# Mutating a minibinder against a Pseudomonas peptidase C39 domain-containing protein

The target is a peptidase C39 domain-containing protein from Pseudomonas.

Target sequence: MKPLITLQMQPCPTSCVSTCMAMIVERPTADLIKEFHQAYRDGDITLRNMLDFLGVGYTAFYSVDCPPLADEGVYLCTAPSLNIQAGNHQILIEVTDDGYFVFDPVRGREDRMFYVARGKGEGDPLAVDLGGFVVDAFVSRCQVLAARSGQPAEVA

Starting binder: SKRKFYEDEYGKLSRLLIFFVLRAHKSGDEEYKKEVMEFMKMLLEEYKDIPPMRKMVEKNMKELLQ

Predicted structure:
């Protein structure tokens, strides 16, 4: 089954969370950055607050026990940043009946390393096999489709 | 001003570091352990002025060495 996610590139070094949200709801990352990025960086909202505001249903994870990647859908994951020393980096893993797919929003930025599924680097010297990560939230396939089919009421 | 941002980042980082410590111990891979320690040293410098973050990193560094 074809993944629901189409990769979008984060336009700056710190916009990975907003870009991951943009990929889930299928909106331009520039719009999500305008709506959420400063508030997230200022500490006014969390990753889960963004999902709530966007009307995206999800299962939150608060422990180190990563769920098996068995259910079809999109996993919001935290991994070490490859490009910002001492930083967290937000990526997506989508699971389909054909396997799993890694969507790293830094991919496409000039001279930046990016995560791929194991063995999927295709010889790109900047591709890094994803190793360690934790899951922050899971958005099922149905929840992705529901979020994309409806628009939340516009309220700031 | 940045309190909620660091609370969110604390949760993410805490879980990630625990995962790395557990993987290092399970594997017994000394080179991997060294890489994890270097990462934690960079985190310690980054968060030296944010006590909850610094203490969380220090705790995981101690766990890694056990």
């Amino acid at each position: 089954m074809k993944p629901l996610i189409t990769l979008q590139m984060q336009p700056c070094p710190t916009s990975c969370v907003s870009t991951c949200m943009a990929m889930i709801v299928e909106r331009p990352t520039a719009d999500l950055i305008k709506e959420f990025h400063q508030a997230y960086r200022d500490g006014d909202i969390t990753l889960r607050n963004m999902l709530d505001f966007l009307g995206v249903g999800y299962t939150a994870f608060y422990s180190v026990d990563c769920p098996p990647l068995a259910d079809e859908g999109v996993y919001l994951c935290t991994a070490p940043s490859l490009n910002i020393q001492a930083g967290n980096h937000q990526i997506l893993i989508e699971v389909t009946d054909d396997g799993y797919f890694v969507f790293d929003p830094v991919r496409g930025r000039e001279d930046r390393m990016f995560y791929v599924a194991r063995g999927k680097g295709e010889g790109d010297p900047l591709a890094v096999d994803l190793g360690g990560f934790v899951v922050d939230a899971f958005v099922s396939r149905c929840q992705v489709l529901a979020a994309r089919s409806g628009q939340p009421a516009e309220v700031a | 001003s940045k309190r909620k941002f660091y609370e969110d980042e604390y949760g993410k980082l805490s879980r990630l570091l625990i995962f790395f410590v557990l993987r290092a111990h399970k594997s017994g891979d000394e080179e991997y352990k060294k890489e994890v320690m270097e990462f934690m040293k960079m985190l310690l410098e980054e968060y030296k002025d944010i006590p909850p973050m610094r203490k969380m990193v220090e705790k995981n560094m101690k766990e890694l060495l056990q």

All structures and binding outcomes here are computed predictions rather than measurements.

## Design 1: F5->L, R15->Y, I18->Y, R23->S

In the starting binder, loop residue F5 rests against target Y40, R41 and G43. On helix 1, R15 forms a salt bridge with target D136, I18 touches target V64, and R23 grazes target G131 and G132.

The variant is predicted to bind more weakly and cannot be placed reliably. Losing the salt bridge may contribute, but the four mutations cannot be separated.

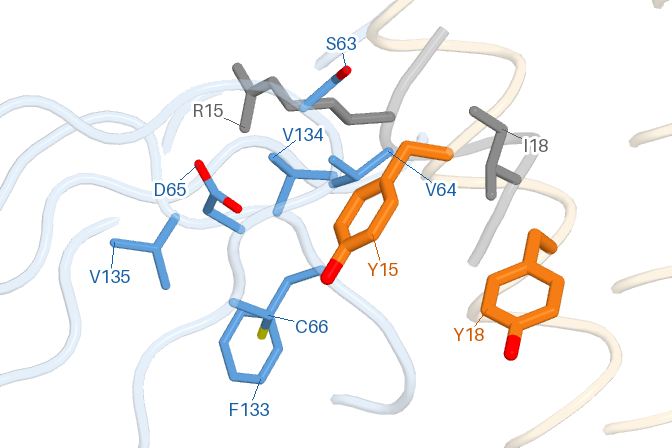
R15->Y and I18->Y near target S63, V64 and V134, with old side chains gray, new ones orange and target residues blue. Each close-up shows one of several predicted models, with close polar atoms joined by dashes; a bond that most other predictions lack is treated as absent in the text.

## Design 2: E9->I

Binder E9, on helix 1, hydrogen-bonds to target Y40 and N88. With isoleucine, the design is less likely to bind, by the model. No clear binding mode emerges, probably because a hydrocarbon side chain cannot serve these polar partners.

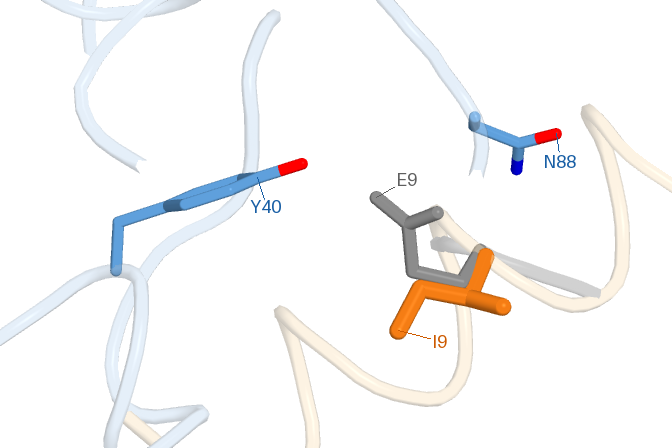
E9->I overlaid on the earlier pose, beside target Y40 and N88.

## Design 3: F20->D

F20, on binder helix 1, lies against target P80 and G132. The aspartate variant is expected to be a weaker binder. Its placement is uncertain, and a small charged group likely suits this nonpolar patch poorly.

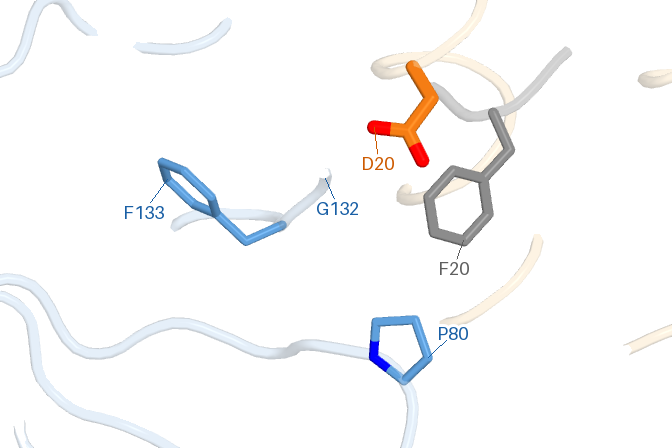
F20->D beside target P80, G132 and F133.

## Design 4: L13->P, L16->M, F19->V, R23->E

Along binder helix 1, L13 touches target N88, and L16 nestles among target A79, P80 and F133. Binder F19 meets target G132, which binder R23 only brushes.

Together, the mutations are predicted to destabilize the complex, leaving no dependable pose. Proline may disrupt the helix, though its effect is not isolated.

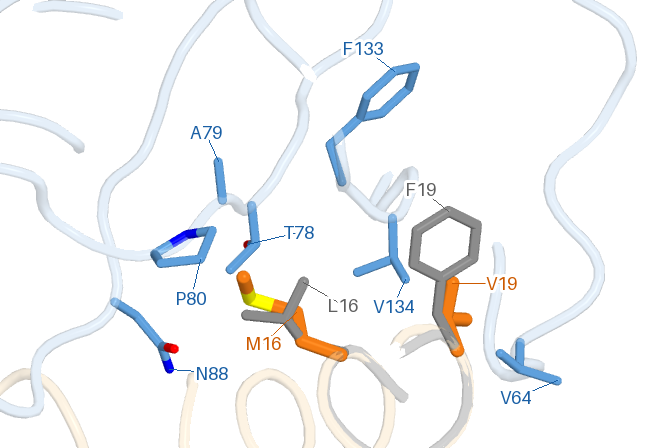
L16->M and F19->V overlaid on the earlier pose, near target A79, P80 and F133.

## Design 5: F5->D

Aspartate replaces the binder loop ring that lies against target Y40, R41 and G43. This design is predicted to bind more weakly. The model cannot position it reliably; lost packing, or repulsion from nearby target D42 and D44, may be responsible.

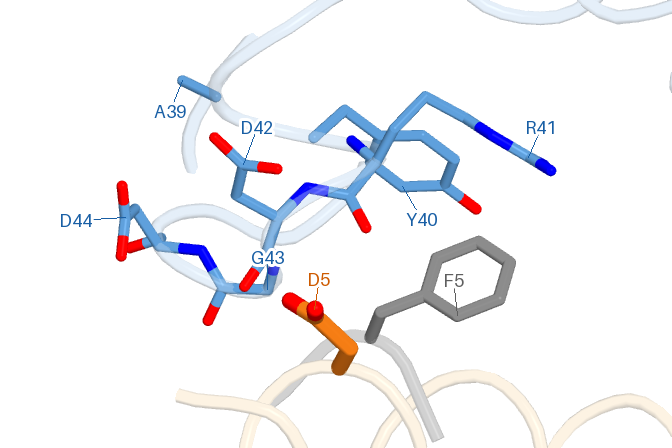
F5->D overlaid on the earlier pose, along target A39 through D44.

## Design 6: I18->M, F20->T

On binder helix 1, I18 contacts target V64, while F20 covers target P80 and G132. The double mutant is less likely to bind, by the model, and its docking is unresolved. Threonine may be too small to replace the ring, although methionine could also contribute. The starting binder remains the current lead.

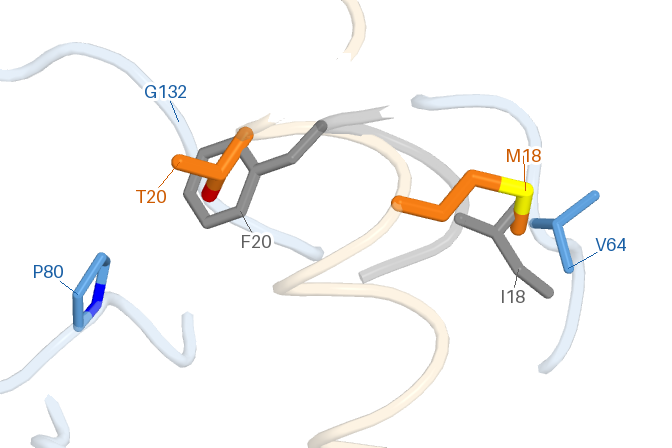
I18->M and F20->T with target V64, P80 and G132.

## Design 7: F39->Y

F39, on binder helix 2, leans on target P80, and tyrosine adds a hydroxyl to its ring. The variant is predicted to bind far more tightly and becomes the current lead.

Y39 still touches target P80, so its contacts do not explain the gain. Perhaps the hydroxyl suits a partly exposed edge while the ring preserves the packing.

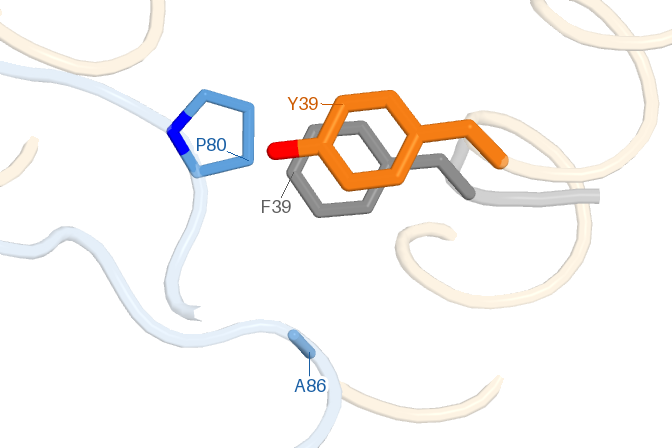
F39->Y beside target P80 and A86.

## Design 8: D8->M, R23->Q

On helix 1 of the current lead, D8 hydrogen-bonds to target Y40 and touches target T46, while R23 skims target G131 and G132. The variant is predicted to bind about equally well, and neither mutation is kept.

M8 lies against target Y40 and G43, and Q23 has no lasting contact. Binder K4 gains contact with target G43, while binder K12 loses its hydrogen bond to target Y40. New packing may offset the lost polar interactions.

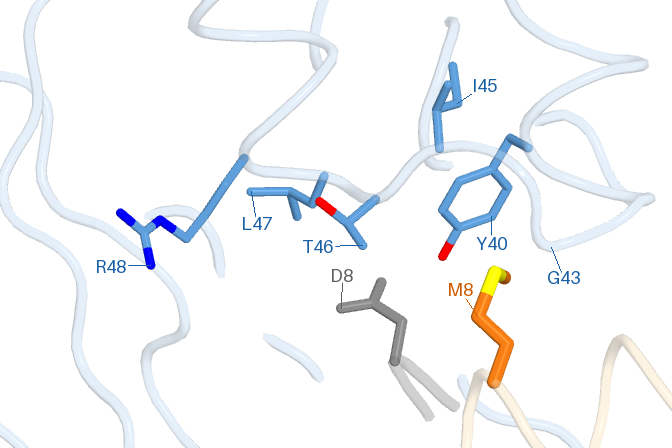
D8->M among target Y40, G43 and T46.

## Design 9: F5->L

In the current lead, loop residue F5 no longer holds a consistent target contact. The leucine variant is expected to be a much weaker binder.

L5 reaches target G43, while binder Y47 loses its hydrogen bond to the backbone of target A86. These changes hardly explain so large a drop; the ring may help shape the binder's loop.

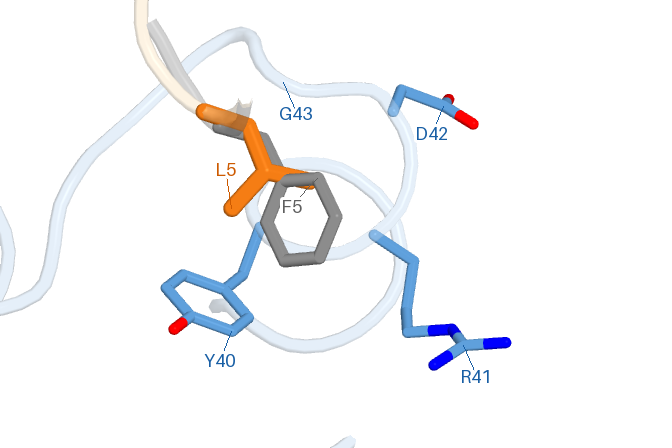
F5->L near target Y40, R41, D42 and G43.

## Design 10: L16->M

L16, midway along binder helix 1, fits against target A79, P80 and F133. Methionine is predicted to destabilize the complex severely, and no trustworthy pose results. Both residues are hydrophobic, which suggests that this site favors leucine's branched shape.

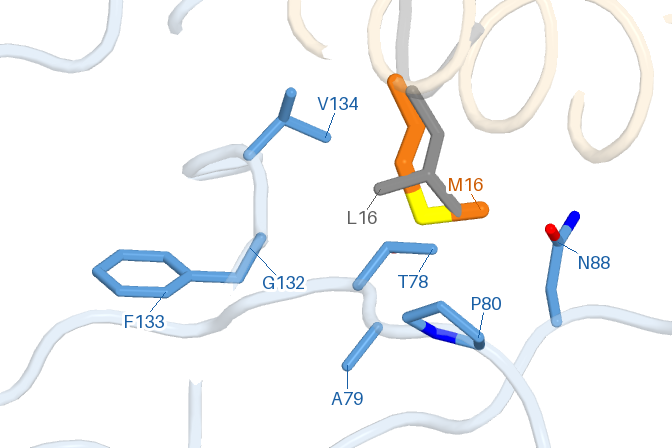
L16->M among target T78, A79, P80 and F133.

## Design 11: F5->D, L13->R, F20->L, R23->H

Of these binder positions, only F20 on helix 1 has firm contacts, with target P80 and G132. Loop residue F5 has no steady partner, L13 grazes target N88, and R23 brushes target G131 and G132.

The design is much less likely to bind, by the model. With four changes and no reliable placement, the cause stays open.

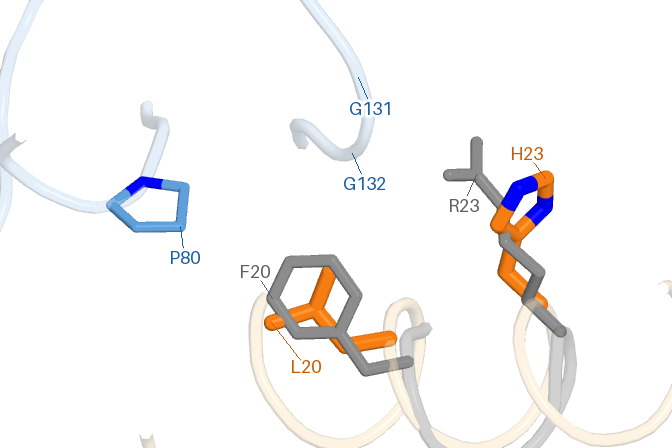
F20->L and R23->H near target P80, G131 and G132.

## Design 12: R3->K, L16->A

Binder loop residue R3 has no regular target contact, whereas L16 sits against target A79, P80 and F133. The variant is predicted to bind far more weakly, with no settled pose. Alanine plausibly leaves a hydrophobic gap, though an effect of K3 cannot be excluded.

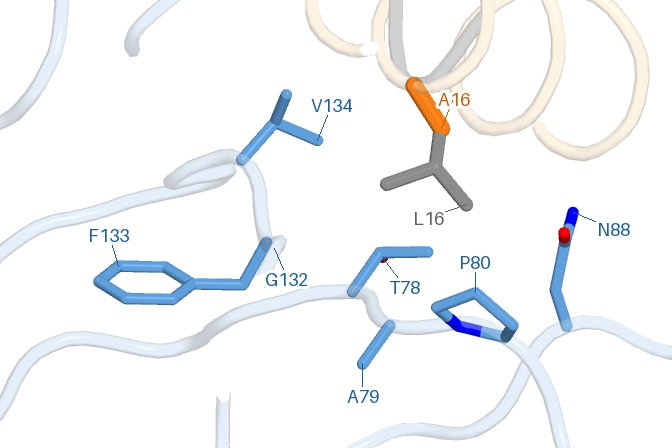
L16->A overlaid on the earlier pose, among target A79, P80 and F133.

## Design 13: Y6->N, E7->P, F19->L, L22->R

Binder Y6, in the loop, and E7, at the start of helix 1, lack persistent target contacts. Farther along, F19 touches target G132 and L22 just reaches target V64. The combination is predicted to stabilize the complex and becomes the current lead.

N6 hydrogen-bonds to the backbone of target Y40, and both N6 and P7 touch target G43. L19 meets target V64, and R22 forms a salt bridge with target D65. Binder K4 gains contact with target D42, as do binder D8 and K12 with target L47, although binder Y47 loses its bond to target A86. The new polar pairings may help, but no single mutation can take the credit.

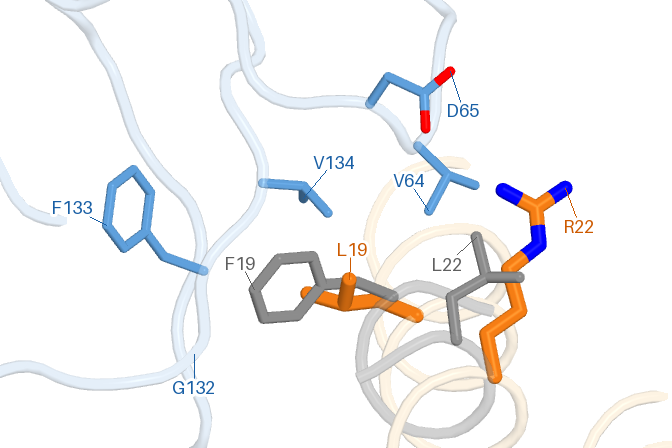
F19->L and L22->R near target V64, D65 and G132.

## Design 14: N6->Q, R23->L

Binder N6 bonds to the backbone of target Y40 and touches target G43, while R23 skims target G131 and G132. The variant is expected to be a stronger binder and takes over as the current lead.

Q6 keeps the same contacts, and L23 has no steady partner. Binder E9 regains hydrogen bonds to target Y40 and N88, while binder K4, P7 and D8 lose some packing. The longer amide may let helix 1 settle better, or leucine may steady the helix itself.

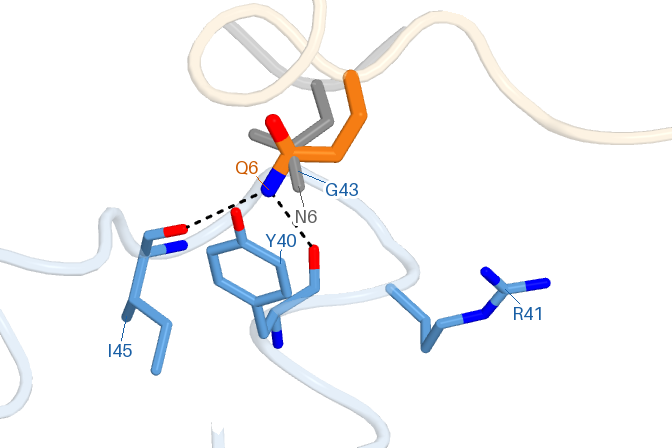
N6->Q beside target Y40, R41, G43 and I45.

## Design 15: R3->D, R15->V

Binder loop residue R3 grazes target I84. R15, on helix 1, stretches across target Y62, S63, V64 and V134 and pairs with target D136. This design is predicted to bind more weakly.

The binder docks differently, with V15 touching only target V64 and V134, and D3 brushing target Y40 and A86. The missing salt bridge is a plausible cause, although D3 may also matter.

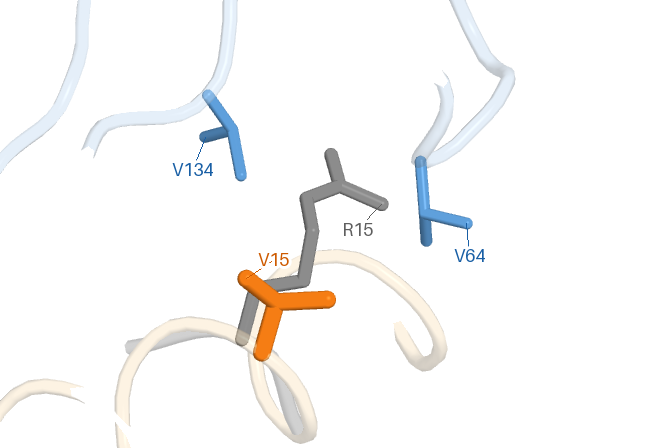
R15->V near target V64 and V134, with the earlier binder overlaid on this design's pose.

## Design 16: R15->L

Here the only change replaces binder R15, the partner of target D136, with leucine. The variant is much less likely to bind, by the model, and finds no convincing pose. Hydrophobic packing apparently cannot replace arginine's reach and charge.

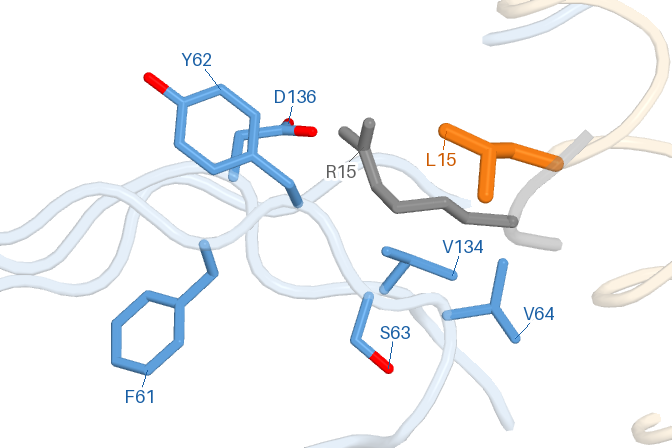
R15->L among target Y62, V64, V134 and D136.

## Design 17: K12->Q

K12, on binder helix 1, hydrogen-bonds to target Y40 and Q90 and lies against target T78 and D136. Glutamine is predicted to destabilize the complex greatly.

In an altered pose, Q12 bonds to the backbone of target F61 and touches target V134. The shorter, neutral side chain probably cannot sustain lysine's polar network.

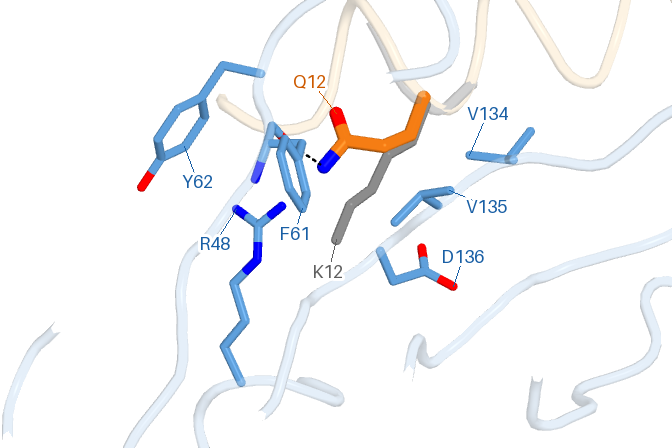
K12->Q near target F61, V134 and D136, with the earlier binder overlaid on this design's pose.

## Design 18: L43->F

L43, on binder helix 2, rests on target A86. The phenylalanine variant is expected to be a far weaker binder. The pose shifts and F43 has no stable target contact, suggesting that the ring is too bulky for the original fit.

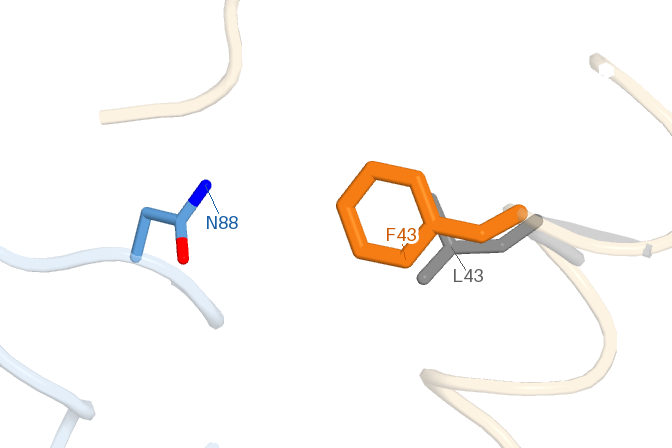
L43->F near target N88, with the earlier binder overlaid on this design's pose.

## The overall lead and the target's preferences

Design 14 is the best overall and is predicted to bind far more tightly than the start. It carries Y6->Q, E7->P, F19->L, L22->R, R23->L and F39->Y.

Final binder: SKRKFQPDEYGKLSRLLILFVRLAHKSGDEEYKKEVMEYMKMLLEEYKDIPPMRKMVEKNMKELLQ

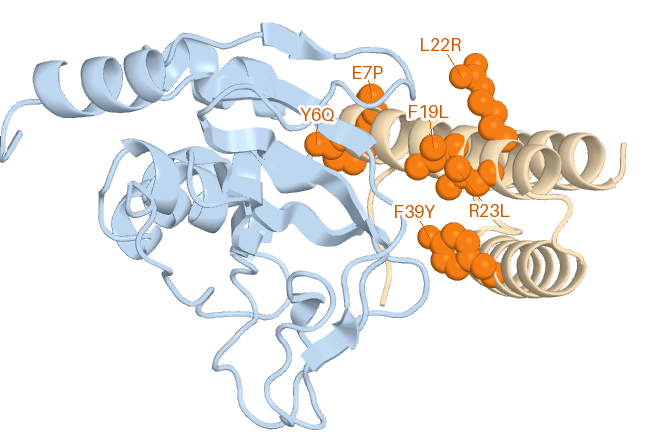
The final complex, with the target pale blue, the binder pale orange and side chains that differ from the start as orange spheres.

The predictions favor a first helix that combines polar anchors with closely fitted hydrophobic residues. The anchors are glutamate at position 9 for target Y40 and N88, lysine at 12 for target Y40 and Q90, and arginine at 15 for target D136. Leucine at 16 and phenylalanine at 20 cover the patch around target P80. On helix 2, tyrosine at 39 is preferred against that same proline, and leucine at 43 against target A86.

At the edges, the model favors glutamine at 6 for the backbone of target Y40 and arginine at 22 for target D65, though both arrive alongside other mutations. It also prefers phenylalanine at 5, even without a steady contact. The predictions argue against making the charged anchors neutral, shrinking or reshaping binder L16 and F20, and placing a bulky ring at binder position 43.